Client: Which surface does my minibinder cover on its target, a DUF4864 domain-containing protein from Mesorhizobium?

The target is: MAAFVVCAALSQPAYAQSVGAVNAHIDSLLKVDHTGFLAAFKFLQLNIADGTKIGQEYEYPVTITVDGKERIFATYEDLLPVYDQIITPAVIKVVKQQKYKDLKVSSKGIMFDKGQLWVNAFCVDGEACTGTSWEISVINH

The starting binder is: MSEAVREELPRLIPNFFKFFGNYLRRRSRNRRRLGEDDPEEAARELAEDFREFAALFPFVLKDFFEANA

Predicted structure:
């Protein structure tokens, strides 16, 4: 079925991005349901200093690009011993101070602040994608 | 309550519990991989996880309603 939607070219003010704009960008640029991200965002903010919690939620193997270099963690046991080296106090501060409406969404993921941390969406169950795993994908010190 | 709240809240709540359910499943997987099979420790971890997510849920709702106020 083809629904023709007339696109009005609306100029948004150069004011502030809204939570709704962030959510719409999650839906359109990352192709996932934004309503699943809010819990992941708050969980990350509350627990970013605790690798035993953050590393628990990942679908291994995971790749985290740290200062431009890809690091592959096959298991939780591979990530946990180095978590505090990767997630430094400066990164923790960025995450805890991040406002949702100031997140920058792109097809490459969701950028915190100036890019010190990025998260990305992965499907829990492959093609069906009935669940989303929100995982740290980039750290820049 | 706004119309956006009425449309999104019924999706938000199941998605929160889906996130929690996935976390519990991953926790169990990691315990098995580590060879940790003590049922008292598993019960303690489950109780901790429920407390964690019970504390998380009000923050999720607060932010949701503030965004749609």
């Amino acid at each position: 079925m083809a629904a023709f939607v007339v696109c009005a070219a609306l100029s948004q003010p150069a004011y502030a991005q809204s939570v709704g704009a962030v959510n719409a960008h999650i839906d359109s640029l990352l192709k996932v349901d934004h309503t699943g991200f809010l819990a992941a965002f708050k969980f990350l903010q509350l627990n970013i200093a605790d690798g035993t919690k953050i590393g628990q939620e990942y679908e291994y193997p995971v790749t985290i690009t740290v200062d431009g270099k890809e690091r592959i963690f096959a298991t939780y046991e591979d990530l946990l011993p180095v978590y505090d080296q990767i997630i430094t106090p400066a990164v923790i501060k960025v995450v805890k101070q991040q406002k949702y409406k100031d997140l920058k969404v792109s097809s490459k993921g969701i950028m915190f602040d100036k890019g010190q941390l990025w998260v990305n969406a992965f499907c829990v169950d492959g093609e069906a994608c009935t669940g989303t795993s929100w995982e740290i994908s980039v750290i820049n010190h | 309550m706004s119309e956006a709240v009425r449309e999104e809240l019924p999706r938000l709540i199941p998605n929160f519990f889906k996130f929690f359910g996935n976390y519990l499943r991953r926790r169990s997987r990691n315990r098995r991989r580590l060879g940790e099979d003590d049922p008292e420790e598993a019960a303690r971890e489950l109780a901790e996880d429920f407390r964690e997510f019970a504390a998380l849920f009000p923050f999720v709702l607060k932010d949701f309603f503030e965004a749609n106020a």

Consultant: Its two helices cover a hydrophobic patch around target L38, A39 and F43, bordered by polar residues including D33, K42, Q56, E57 and E59. The structures and binding effects are all model predictions, so experiments may disagree.

Client: Would the binder mutation F19H be preferred over the starting design?

Consultant: No, the start is predicted to bind far better. F19, in the first helix, nestles against target A39, A40, F43 and E57. Histidine yields no reliable pose, probably because its smaller, polar ring suits this greasy patch poorly.

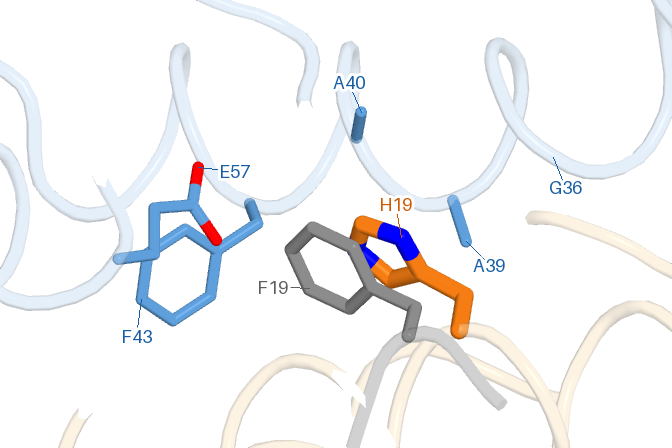
F19H, with the old side chain gray, the new one orange, and target G36, A39, A40, F43 and E57 blue. The close-ups each come from a single predicted structure, whose polar contacts are dashed; the description keeps to bonds found in a majority of the models.

Client: Does F64W, in the second helix, enhance binding?

Consultant: No, it reduces predicted binding. Tryptophan rests on target L38, which phenylalanine only grazes, but binder R25 loses its salt bridge to target E59, and binder R26 trades a hydrogen bond to target S133 for one to the Y58 backbone. The bulk may disturb the wider fit.

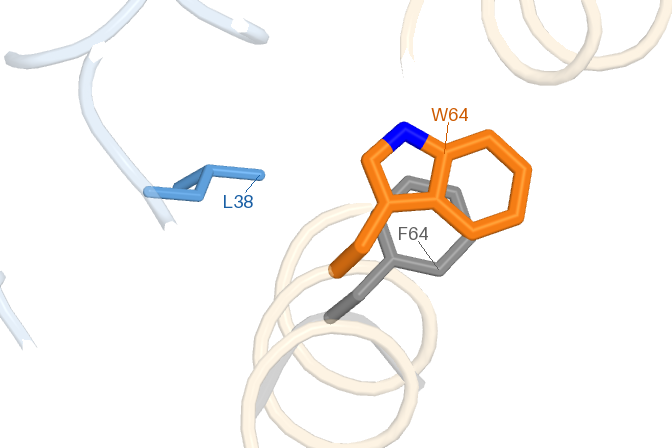
F64W beside target L38.

Client: Is R27L expected to keep, gain or lose binding?

Consultant: It is likely to lose a great deal. R27, in the first helix, lies against target Q56, and with leucine the binder cannot be placed confidently. A long, polar side chain may suit that neighbor better.

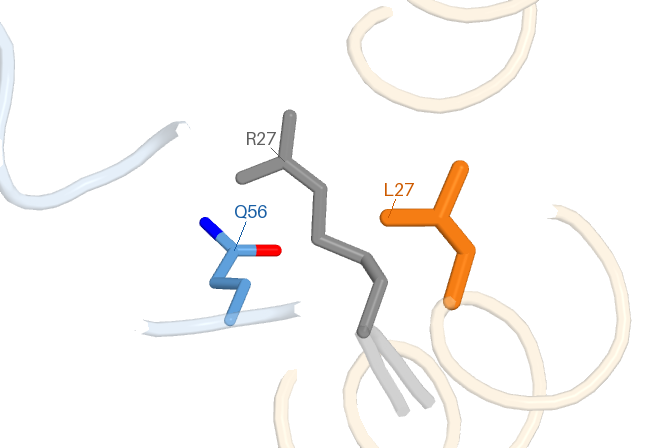
R27L beside target Q56.

Client: Would R27T be preferred over the running best?

Consultant: No, the running best is predicted to bind far better. Threonine also leaves the pose uncertain, suggesting that polarity alone cannot replace arginine's reach or charge beside target Q56.

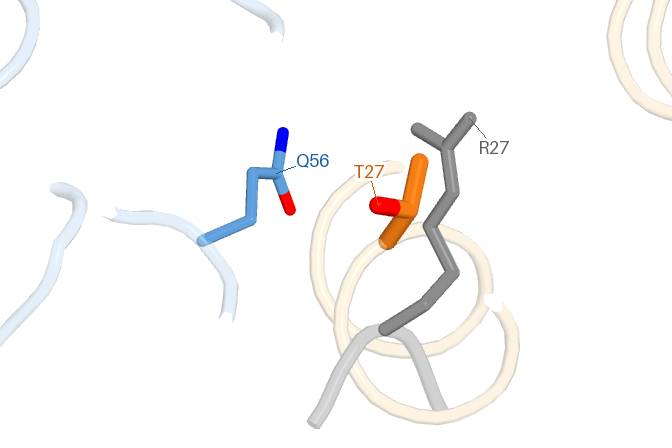
R27T beside target Q56.

Client: Does K18L enhance binding?

Consultant: No, predicted binding is about the same, so K18 stays. This first-helix lysine hydrogen-bonds to the backbone of target T130, while leucine merely brushes T130 and G131. The bond appears dispensable.

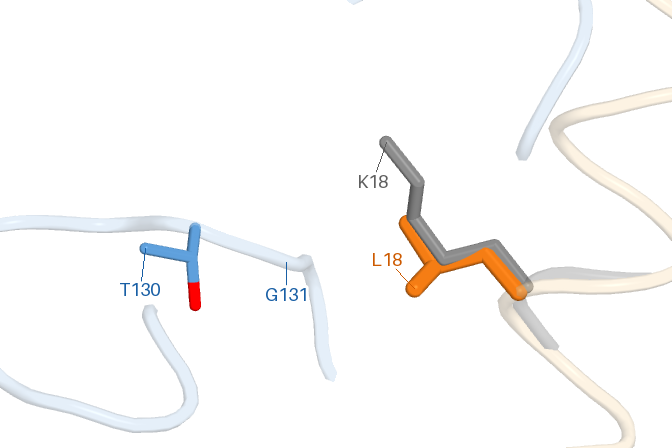
K18L with target T130 and G131.

Client: Should I expect F53Y to keep, gain or lose binding?

Consultant: Expect a large loss. F53, in the second helix, presses on target F43, and tyrosine gives no dependable pose. Its added hydroxyl may be costly to bury among hydrophobic groups.

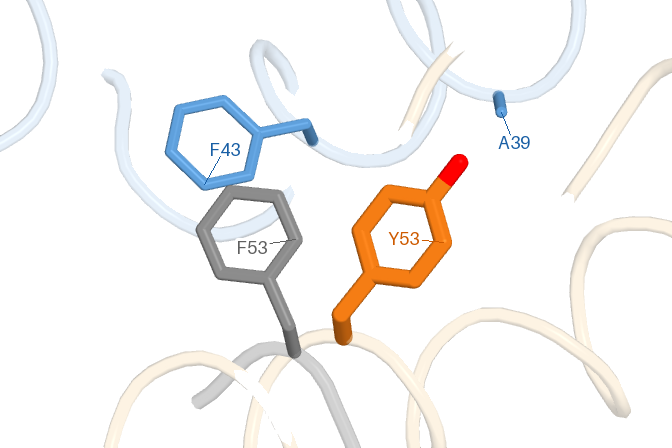
F53Y with target A39 and F43.

Client: Would the N30W design be favored over the running best?

Consultant: No, its predicted binding is far weaker. N30, in the first helix, hydrogen-bonds to target Q56 and touches Y76. No convincing pose emerges with tryptophan, which may be too large and cannot reproduce the amide's bonding.

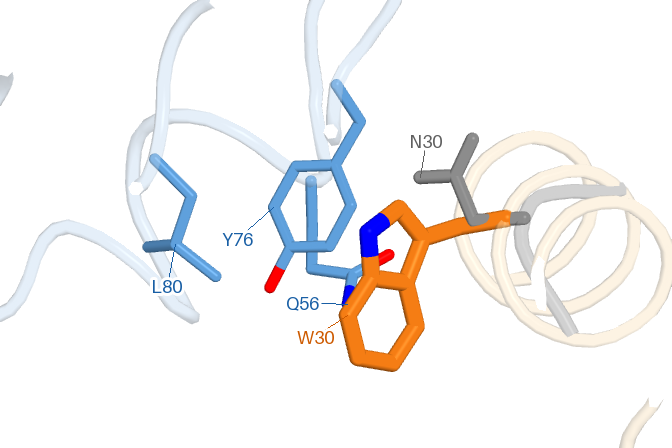
N30W laid onto the earlier design's pose, with target Q56, Y76 and L80.

Client: Does Y23P improve binding?

Consultant: No, it sharply reduces predicted binding. Binder Y23 lies across target F43, Q56 and E57, whereas proline leaves no trustworthy pose. It removes the ring and probably disrupts the first helix too.

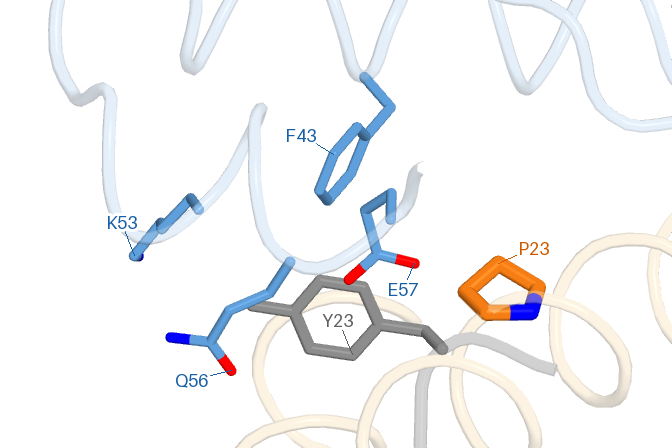
Y23P with target F43, K53, Q56 and E57.

Client: Is R33D likely to keep, gain or lose binding?

Consultant: It is predicted to gain, and becomes the running best. R33, in the first helix, leans on target T75 and E77, while aspartate only skims these and Y76. Those contacts do not explain the gain, especially with an acid now near target E77.

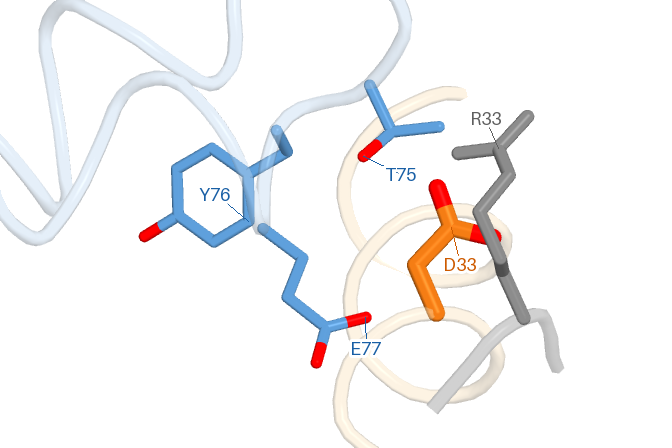
R33D with target T75, Y76 and E77.

Client: With R33D carried forward, would adding R27V be preferred?

Consultant: No, the running best is predicted to bind far better. Valine still touches target Q56, and binder N30 gains a hydrogen bond to that residue's backbone, so the contacts leave the loss unexplained. Taken with leucine and threonine, it suggests arginine's length or charge matters.

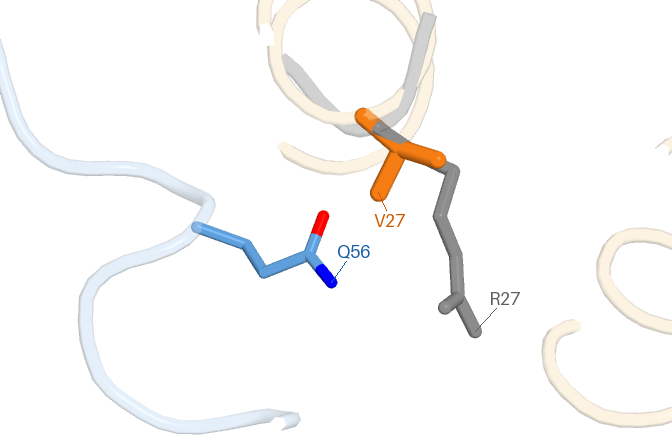
R27V beside target Q56.

Client: Does R29W enhance binding?

Consultant: No, modelled binding falls steeply. R29, in the first helix, donates a hydrogen bond to the backbone of target Y58. Tryptophan gives no reliable pose, perhaps because its rigid ring cannot reach in as arginine does.

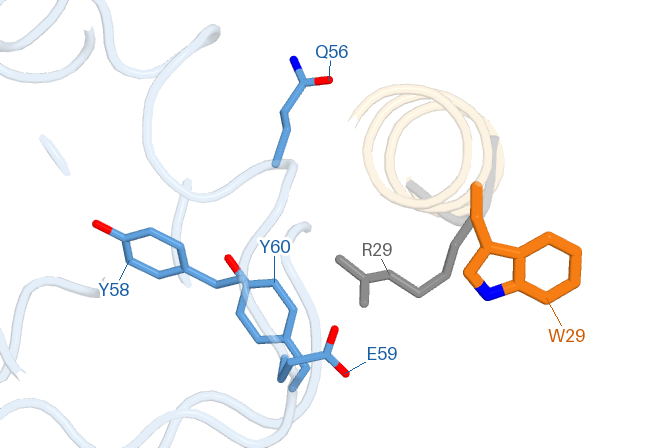
R29W with target Q56, Y58, E59 and Y60.

Client: Is R11H expected to keep, gain or lose binding?

Consultant: It is likely to lose binding. R11, in the first helix, forms a salt bridge with target D33. Histidine, shorter and mostly neutral, makes no lasting contact. The binder shifts, gaining contacts elsewhere while its E8 leaves target H34 and T35, so the bridge may anchor this end.

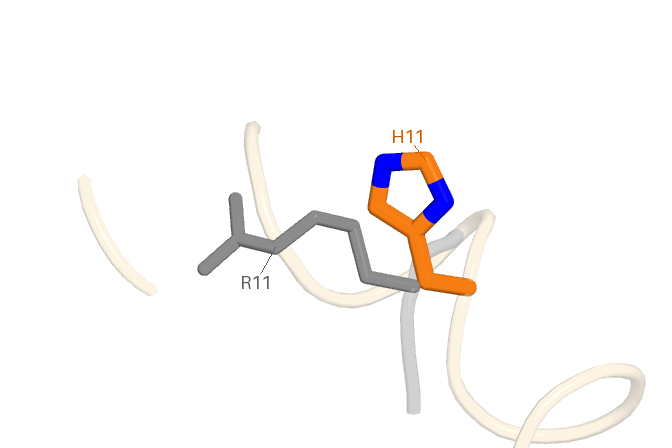
R11H, with the old binder laid onto the new pose and no target residue close enough to draw.

Client: Would D63E be preferred over the running best?

Consultant: No, the running best is predicted to bind better. From the second helix, both acids touch target L38 and form a salt bridge with K42, and glutamate also reaches target Y100. The contacts offer no clear cause, though a longer side chain may cost more to hold still.

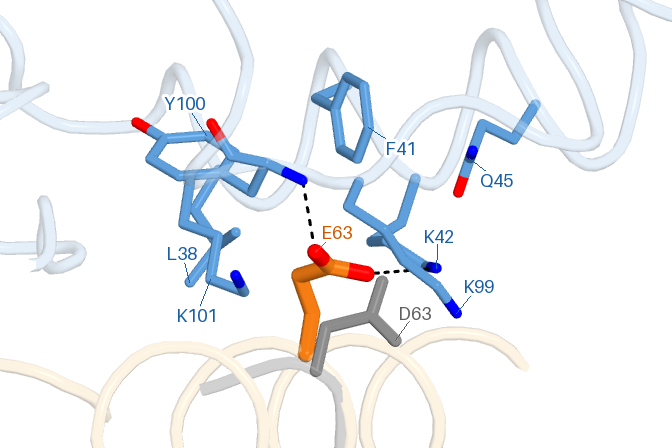
D63E, with the old binder laid onto the new pose, among target residues including L38, K42 and Y100.

Client: Does F19M strengthen binding?

Consultant: No, it reduces predicted binding. Methionine keeps the contacts with target A39, A40 and F43 but misses E57, and binder N15 loses its hydrogen bond to target D33. A flexible chain probably fills this site less well than a nonpolar ring.

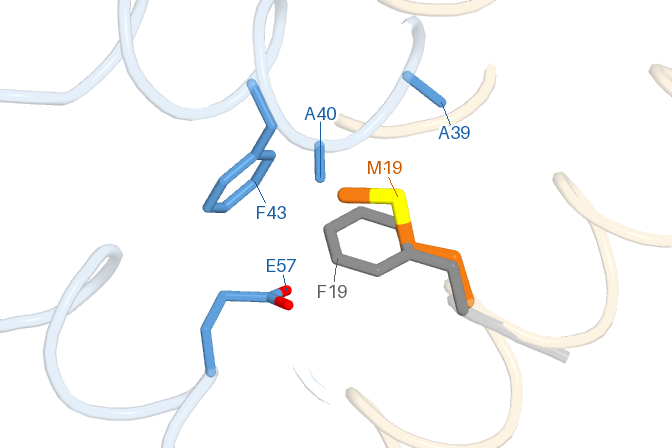
F19M with target A39, A40, F43 and E57.

Client: Should K62R keep, gain or lose binding?

Consultant: It is expected to gain, and joins R33D in the running best. K62, in the second helix, has no stable target contact, and arginine sits near the similarly charged target K42. That would ordinarily repel, so the gain is unexplained.

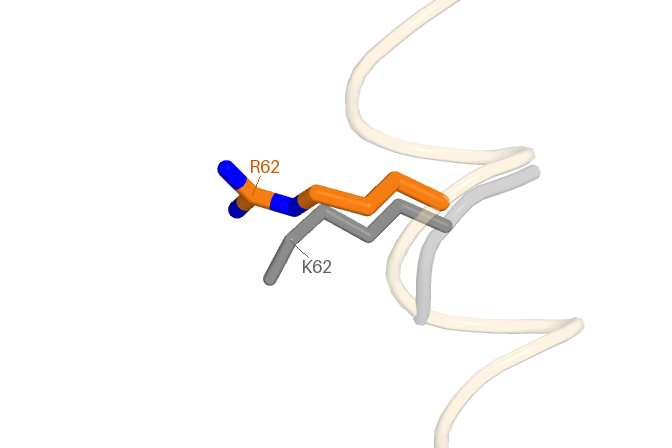
K62R, with no target residue close enough to draw.

Client: Would R11A be favored over this running best?

Consultant: No, its predicted binding is far weaker. Alanine gives up arginine's salt bridge to target D33 and its contact with T35. The pose shifts, and binder N15 also loses its bond to target D33. As with histidine, an anchor seems to be missing.

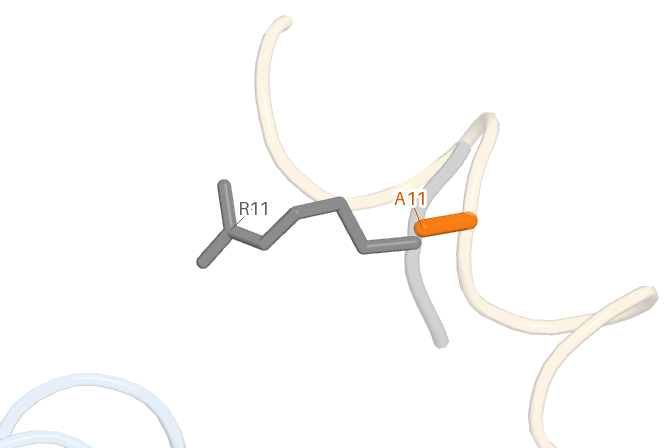
R11A, with the old binder laid onto the new pose and no target residue near enough to show.

Client: Does R26V enhance binding?

Consultant: No, it lowers modelled binding. R26, in the first helix, forms a salt bridge with target E59 and hydrogen-bonds to S133 and the E57 backbone. Valine's side chain can do neither, and simply touches target E57 and V124 in a shifted pose.

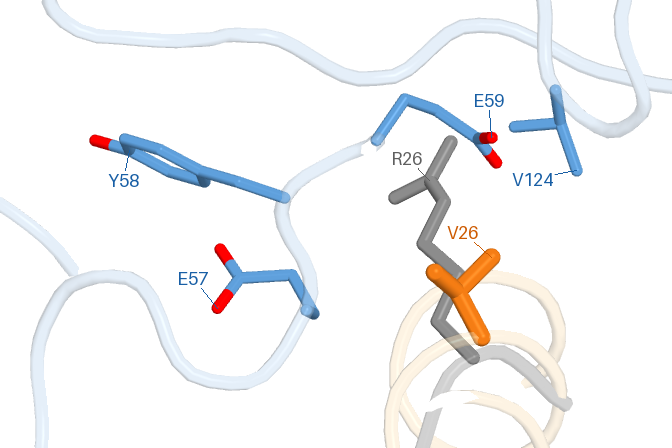
R26V, with the old binder laid onto the new pose, near target E57, Y58, E59 and V124.

Client: Is F16L likely to keep, gain or lose binding?

Consultant: A large loss is predicted. Both side chains reach target A39 from the first helix, but with leucine, binder D63 stops nestling against target L38 and K42, and binder R26 loses its bond to target S133. The ring may help seat both helices.

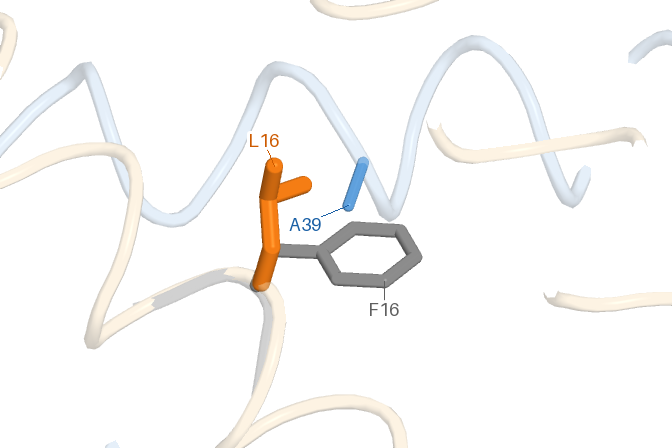
F16L beside target A39.

Client: Would F59L be preferred over the running best?

Consultant: Yes, it is predicted to bind better and is kept. F59, in the second helix, touches target K42 and L46 in the starting design but has no persistent contact in the running best. Leucine just grazes target L46, too little to explain the gain.

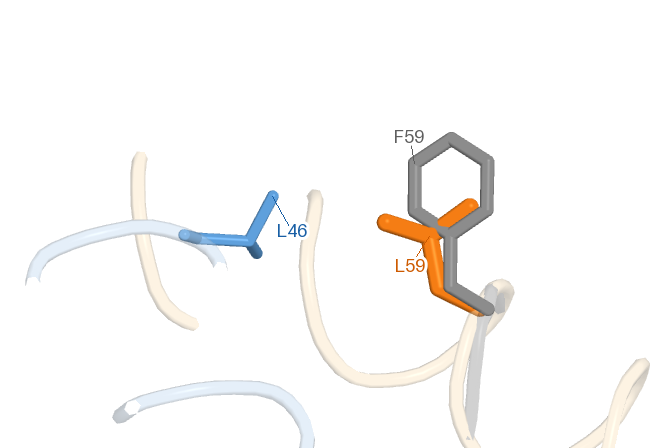
F59L beside target L46.

Client: Which design is best overall?

Consultant: The one combining R33D, K62R and F59L, which has a confidently modelled interface and is predicted to bind far better than the start.

Its sequence is: MSEAVREELPRLIPNFFKFFGNYLRRRSRNRRDLGEDDPEEAARELAEDFREFAALFPLVLRDFFEANA

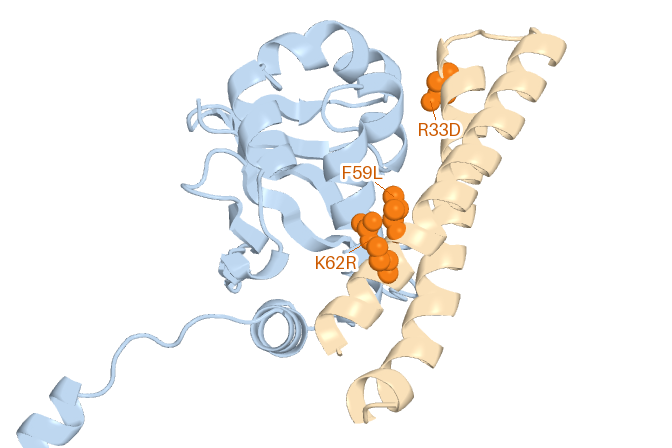
The final complex, with the target pale blue, the binder pale orange and the mutated side chains as orange spheres.

Client: What does this target want from a binder?

Consultant: The predictions favor an aromatic center, with binder F16, F19, Y23 and F53 covering the patch around target A39 and F43. Around it they favor well-matched polar groups: binder R11 for target D33, binder R26 and R29 for target E59 and the nearby backbone, binder R27 and N30 for target Q56, and the short acid of binder D63 for target K42.

They disfavor smaller or more polar replacements for the central phenylalanines, proline at binder position 23, tryptophan at 29, 30 or 64, and shorter side chains in place of the arginines at 11, 26 and 27. The predicted gains lie at the margins, with aspartate at binder position 33, leucine at 59 and arginine at 62, for reasons the contacts do not reveal.